Side chains at a minibinder interface

The target is a peptidylprolyl isomerase from Pseudomonadota.

Target sequence: MQVAKIDEETISADGLVKWLKLNGTFDNLIEELVSEKLTVHAAKRAGINITLEEIQERFDQIRRVEGLHRAKDTQEFLQQLGVSLDDFEAYISDTLYKEKMLEEVRRDEAIQEYFSLNSPKFEGIEISHIVVDSENKAREILSLAEEEPDMFAELAREHSLDDDTKHNGGLVGKVLRGELQDEIEAKVFNASAGELLGPFQTPDELFYEIFKVEARHPAILDTETEKEVRRLVYRAWLEARAQEHRLEVL

Starting minibinder: VRPVEFEGSAPYNPYRERMLALAFAYALRTGDEEIIRREYSRMVGLGSAALRRALREYRELRRLLQ

The predicted pose of the binder on its target:
Amino acid sequence: MQVAKIDEETISADGLVKWLKLNGTFDNLIEELVSEKLTVHAAKRAGINITLEEIQERFDQIRRVEGLHRAKDTQEFLQQLGVSLDDFEAYISDTLYKEKMLEEVRRDEAIQEYFSLNSPKFEGIEISHIVVDSENKAREILSLAEEEPDMFAELAREHSLDDDTKHNGGLVGKVLRGELQDEIEAKVFNASAGELLGPFQTPDELFYEIFKVEARHPAILDTETEKEVRRLVYRAWLEARAQEHRLEVL
Amino acid sequence: VRPVEFEGSAPYNPYRERMLALAFAYALRTGDEEIIRREYSRMVGLGSAALRRALREYRELRRLLQ
Repeated sequence: MQVAKIDEETISADGLVKWLKLNGTFDNLIEELVSEKLTVHAAKRAGINITLEEIQERFDQIRRVEGLHRAKDTQEFLQQLGVSLDDFEAYISDTLYKEKMLEEVRRDEAIQEYFSLNSPKFEGIEISHIVVDSENKAREILSLAEEEPDMFAELAREHSLDDDTKHNGGLVGKVLRGELQDEIEAKVFNASAGELLGPFQTPDELFYEIFKVEARHPAILDTETEKEVRRLVYRAWLEARAQEHRLEVL
Repeated sequence: VRPVEFEGSAPYNPYRERMLALAFAYALRTGDEEIIRREYSRMVGLGSAALRRALREYRELRRLLQ
């Protein structure tokens, strides 16, 4: 099967797969595809059903979004994709199975249970930082900020290499457990509000950081945390489903 | 033949993604070819879903500041 053409040069499906393997993106695409197939398989095994009416309704929604008002428009859309109507309906069916399965996997009880069992993971601390490329400069800045804490924001504005935060007092915002290196994390999460820490060399060995602890944030199931919990619940469920199958990249 | 890996289950680390983006931008500003290659390799390569998320966040972060 040919998938692209440059003048008289054709690119085959086999050539595309080889290119994806060589540039390192193939495994991620396979992961996504396998994740969907596992989810659909689990939905069918769980007795979830998809009706022809549901498929038709979803098809009609797609037609509205794509502006396919006439039968001819739909036919041209499918021809441009290079798929049959049966292929497209099978795709819609799989999509609906996945959606229904995820509703069950991510039910409120599952979300609450995951958060309750894993709440320390969602504890946060609000920090500010000043990033410089010299240890001596970092030590000088730390010394000044320790003598005059109100200068931290000005020191960030004048000296920090982090353009994203320097003009807002160096404010990074909330970081969660697991985001910093273990030794730095232990010090930061045990520090008091207003406490300065550092200098710490970054893992890339390019920078030195000075941290200021702004506030502690207890684990709460707010909108942002719920989005992450929903992701993690699905991934944990998916990993369990994967263990029920023999999965191999060829 | 290899097993399928679900690397997308790894925790998303927004702070580390931010610091990777900063390191790459810094390397570009210095013009040091060896540092640029090193930081580029850390951001791209034969990678996982986590690396692809890092590159998307880097592009979005830089776009918002321009």

All structures and binding effects here are computed, and none has been measured experimentally.

Problem: With the starting binder as the incumbent, what do the loop mutations V1R, F6D and G8A do?

Solution: Predicted binding is about unchanged, and the incumbent stays. Binder V1 loses its packing against target E248 and L250, and F6 gives up a patch including target V34, L38 and L247. The pose shifts, and binder R2 loses its contacts too. The contacts do not explain why these losses cost so little.

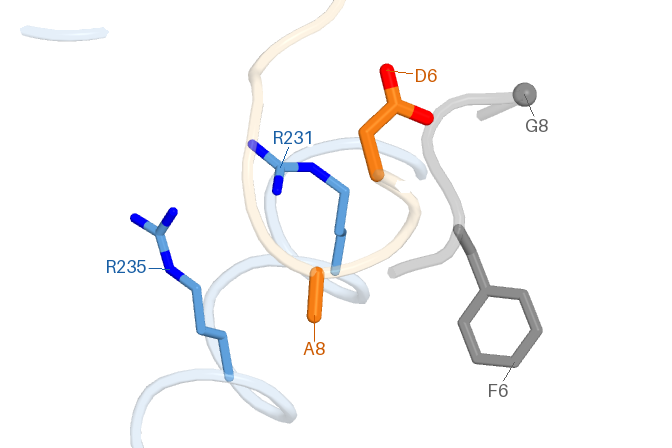
F6D and G8A near target R231 and R235, with old side chains gray, new ones orange and target residues blue. Here and below, any dashes link polar atoms that lie close in one sampled model; the text follows the consensus of the predictions, so the two can differ.

Problem: How does a mutant with V1M and R2D in the opening loop and Y26F in helix 1 compare?

Solution: It is inferior by the score and is set aside, with no reliable pose. In the incumbent, binder R2 forms a salt bridge with target D27, and binder Y26 hydrogen-bonds to target D133. Reversing the charge or removing the hydroxyl could each be responsible.

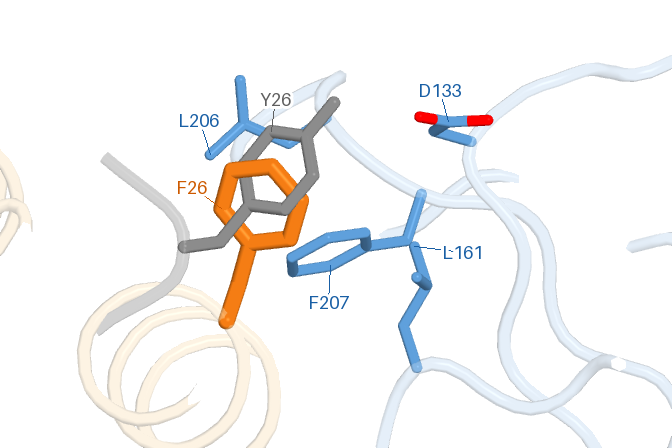
Y26F with target D133, L161, L206 and F207.

Problem: What follows from Y15I and R29F in helix 1, plus S48T in a later loop?

Solution: Predicted affinity falls sharply, and the mutant cannot be placed confidently. Binder R29 and S48 only graze the target, whereas Y15 lies against target V172, E179, L180 and F211 and hydrogen-bonds to E209. Isoleucine has neither ring nor hydroxyl, making Y15I the likeliest cause.

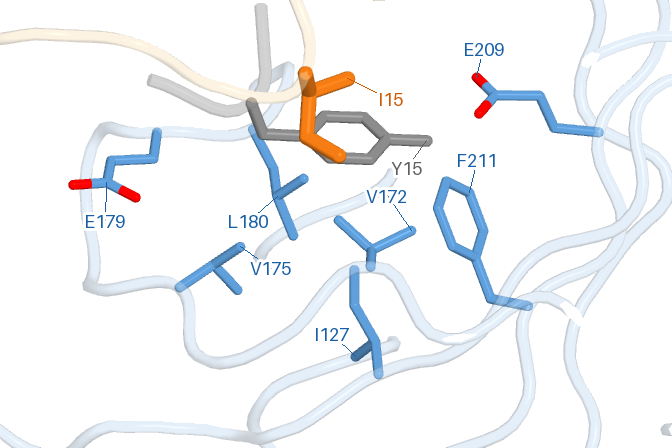
Y15I among target V172, E179, L180, E209 and F211.

Problem: Do the loop mutations F6L and S9Y make a difference?

Solution: The pair is predicted to be neutral and is not kept. Binder L6 still meets target E31, V34 and A242, though no longer L38 or L247, so leucine may partly stand in for the ring. Binder Y9, like the serine, makes only glancing contact.

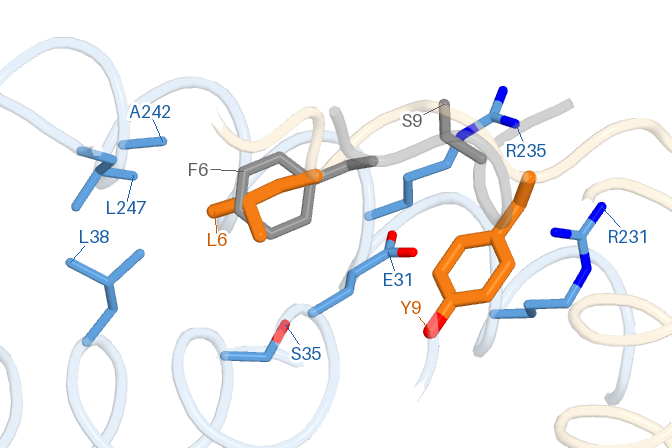
F6L and S9Y with target E31, L38, R231, R235 and A242.

Problem: What happens with P11S and N13R, just before helix 1?

Solution: Predicted binding is reduced, and the pose is uncertain. Binder N13 hydrogen-bonds to the backbone of target E179, a geometry the longer arginine may not match despite its complementary charge. Binder P11 only brushes target R231, but may stiffen the loop.

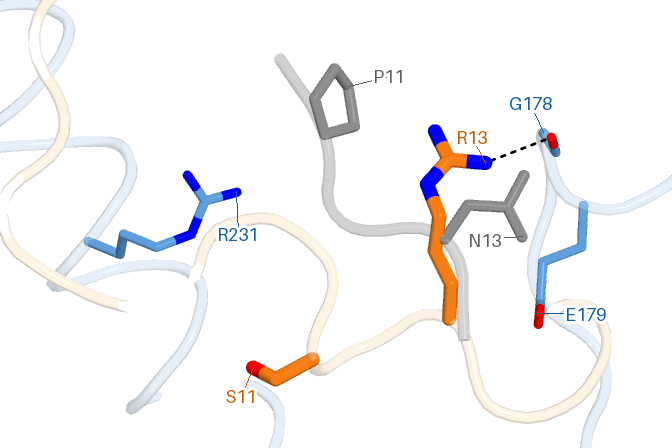
P11S and N13R beside target G178, E179 and R231.

Problem: How do V4R and F6L in the loop fare together with Y15A in helix 1?

Solution: They are expected to hurt badly, and no dependable pose emerges. Alanine cannot fill the site of binder Y15, while V4R puts a charge where valine meets target V34 and L247. Since F6L is tolerated alongside S9Y, suspicion rests on the other two.

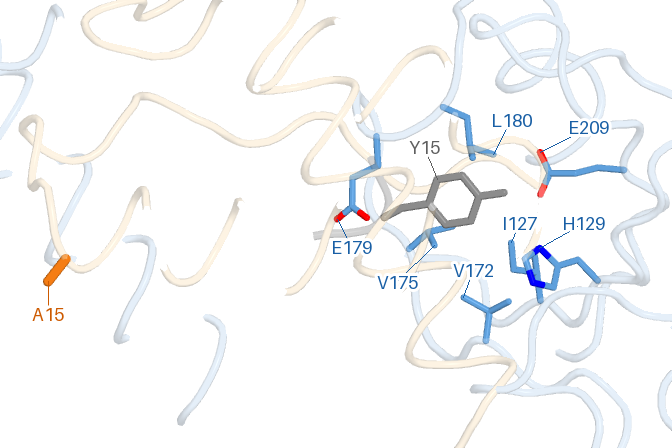
Y15A with target V172, E179, L180 and E209.

Problem: What is the effect of S9L in the loop, L22I in helix 1 and E39A in helix 2?

Solution: Predicted binding is improved, and this mutant becomes the incumbent. Where serine hardly engaged, binder L9 rests against target R231, Y234 and R235, with a backbone hydrogen bond to R231. Binder I22 keeps target D162 and F207 but loses V131. E39A gives up contact with target L206 and removes a negative charge near D204. Added nonpolar packing and less repulsion may both contribute.

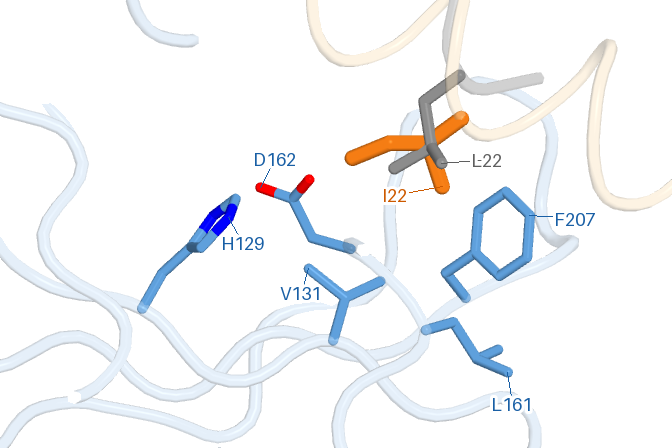
L22I with target V131, L161, D162 and F207.

Problem: What do F6A in the loop and Y15I and R18A in helix 1 do to this incumbent?

Solution: The set is predicted to be strongly deleterious, leaving no trustworthy pose. It removes the binder's F6 ring from target L238 and A242, its Y15 hydrogen bonds to target H129 and E209, and its R18 salt bridge to target D162. These losses cannot be ranked separately.

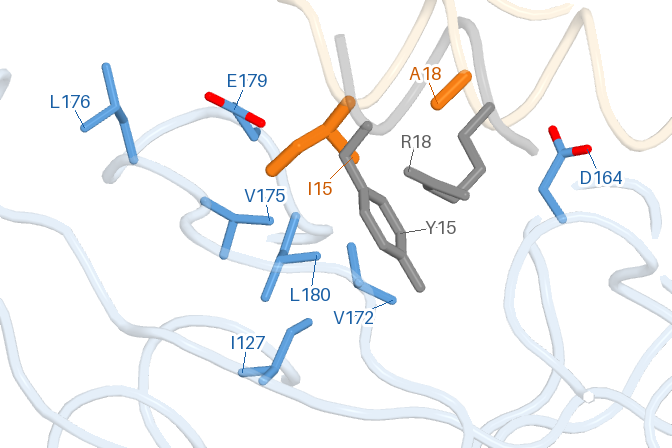
Y15I and R18A with target D164, V172, E179 and L180.

Problem: How does the loop respond to L9V and N13D?

Solution: Predicted affinity drops steeply, and the placement is unreliable. Valine may be too short to reach target Y234 and R235 as binder L9 does. N13D swaps an amide for a carboxylate, which cannot donate a hydrogen bond to the backbone of target E179 and may be repelled by its side chain.

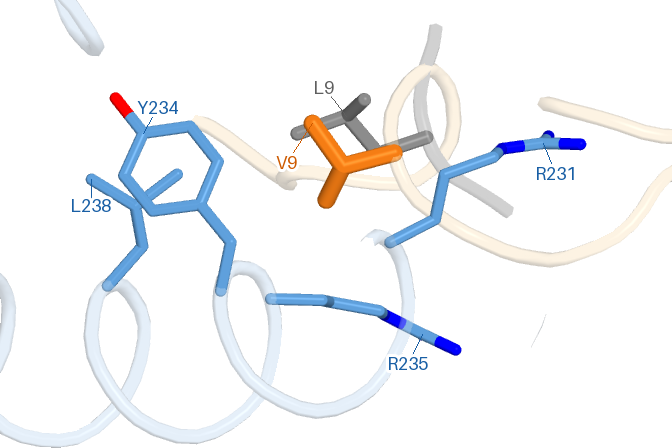
L9V beside target R231, Y234, R235 and L238.

Problem: What about V4H and N13K in the same loop?

Solution: This mutant is far inferior by the score, with no convincing pose. Histidine is bulkier and more polar than binder V4, which sits against target E31 and V34. Lysine may lose the bond from binder N13 to target E179. Every mutant replacing N13 fares worse, suggesting a need for its short amide, though none changes it alone.

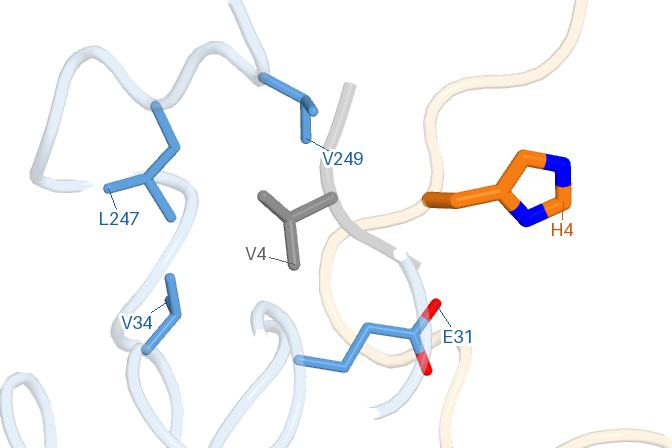
V4H with target E31, V34, L247 and V249.

Problem: What results from pairing L9S in the loop with M19I in helix 1?

Solution: Predicted binding is greatly reduced, and the pose is unresolved. Returning to serine presumably forfeits the leucine's packing around target Y234. Binder M19 lies against target V131 and E209, where branched isoleucine may fit less well than flexible methionine.

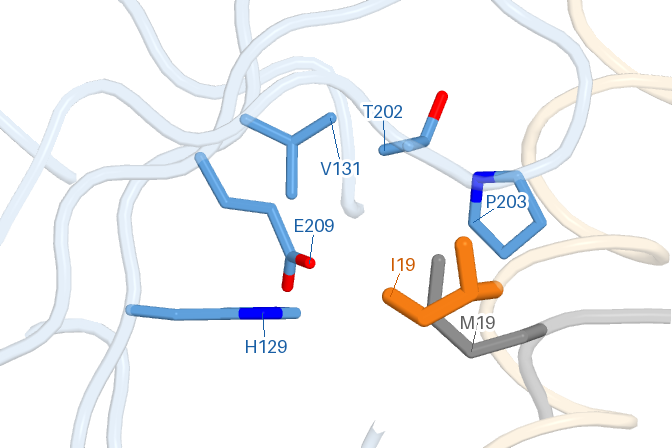
M19I near target H129, V131, P203 and E209.

Problem: How do R42A and M43Y, neighbors in helix 2, perform?

Solution: Predicted affinity rises substantially, and both mutations join the incumbent. Binder R42 only skimmed target L206, and M43 had no consistent partner. Now binder A42 sits against target P203 and D204, and binder Y43 also meets that proline. A small side chain may let the helix approach while the ring covers the proline, but neither mutation is tested alone.

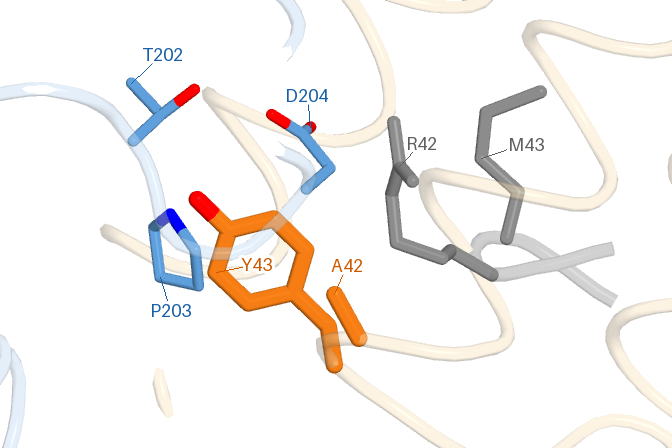
R42A and M43Y with target T202, P203 and D204.

Problem: What changes with V1K at the N terminus and R56N in helix 3?

Solution: Predicted binding is essentially unchanged, so the incumbent stands. Binder K1 keeps target E248 but loses L250, and binder position 56 trades packing against target N23 for a hydrogen bond to its backbone. Both positions appear tolerant.

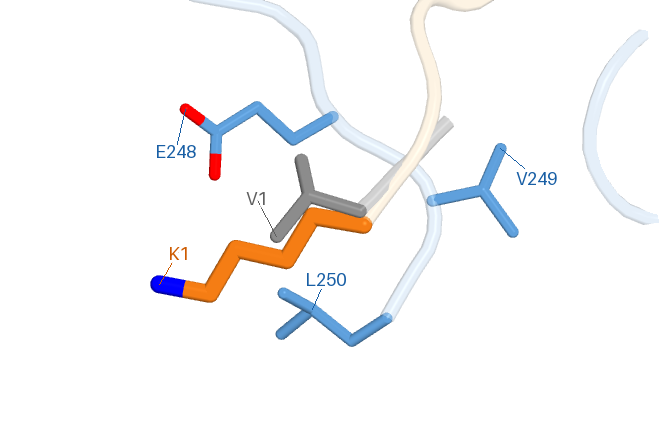
V1K beside target E248, V249 and L250.

Problem: How does the loop mutation Y12F fare with I22V and Y26R in helix 1?

Solution: The combination is expected to hurt greatly, even though binder R26 forms a salt bridge with target D133. Binder F12 keeps its backbone bond to target E228, but binder V22 loses target V131, and binder R26 loses target L161. Binder Y15 also parts from target H129 and V172. The new charge pair apparently cannot repay the lost packing.

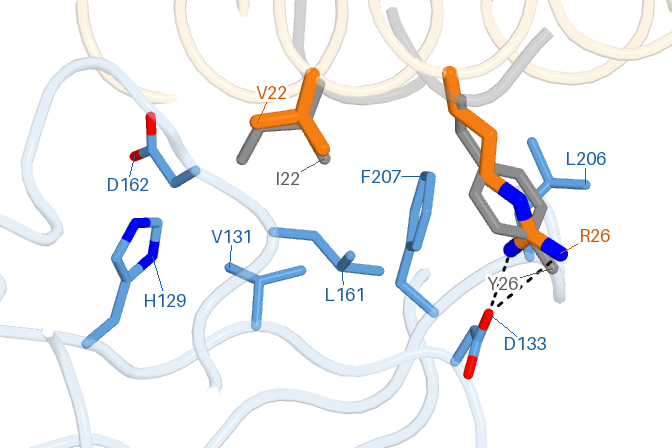
I22V and Y26R with target V131, D133, L161 and F207.

Problem: What do E7N in the loop and R38K in helix 2 produce?

Solution: They are predicted to be neutral and are not adopted. Binder position 7 still bonds to target E31 through its backbone, which may explain the tolerance. Binder K38 stays against target L206 but loses the arginine's hydrogen bond to the D204 backbone, at little apparent cost.

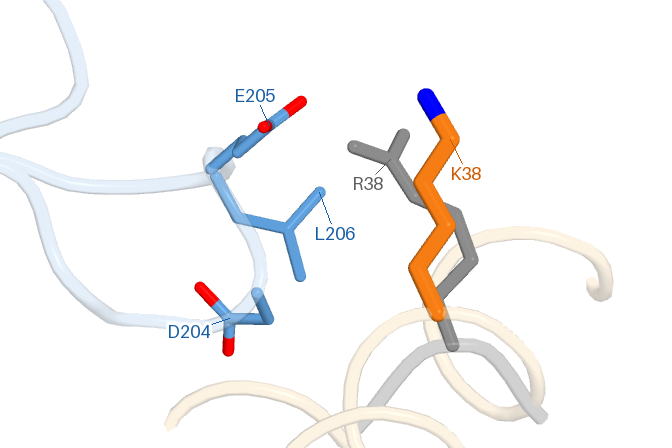
R38K beside target D204, E205 and L206.

The best design carries S9L, L22I, E39A, R42A and M43Y. Its interface is confidently modelled, and its predicted binding is far better than that of the starting binder.

Final sequence: VRPVEFEGLAPYNPYRERMLAIAFAYALRTGDEEIIRRAYSAYVGLGSAALRRALREYRELRRLLQ

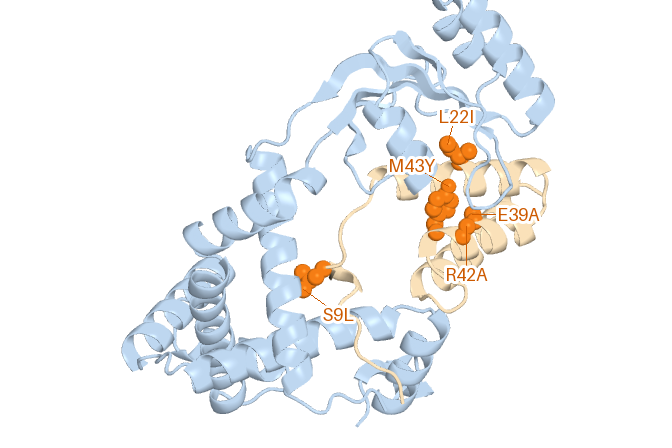
The final complex, with the target pale blue, the binder pale orange and side chains that differ from the start as orange spheres.

The predictions favor an interface centered on binder helix 1, although each preference is inferred from combined mutations. They favor tyrosine at binder position 15, filling the site around target V172, L180 and F211 while bonding to H129 and E209, with binder N13 holding the backbone of target E179. Nearby, they favor the binder's positive R18, flexible M19, isoleucine or leucine at 22, and aromatic Y26.

On either side, they favor binder L9 against target Y234 and R235, no acid at binder position 39 near target D204, and a small residue at binder position 42 beside an aromatic at 43, facing target P203. Binder positions 1, 7, 38 and 56 look more forgiving. They disfavor removing the binder's Y15 ring, placing a charge at 13, shortening the side chains at 9 and 22, and trading packing for a salt bridge at 26.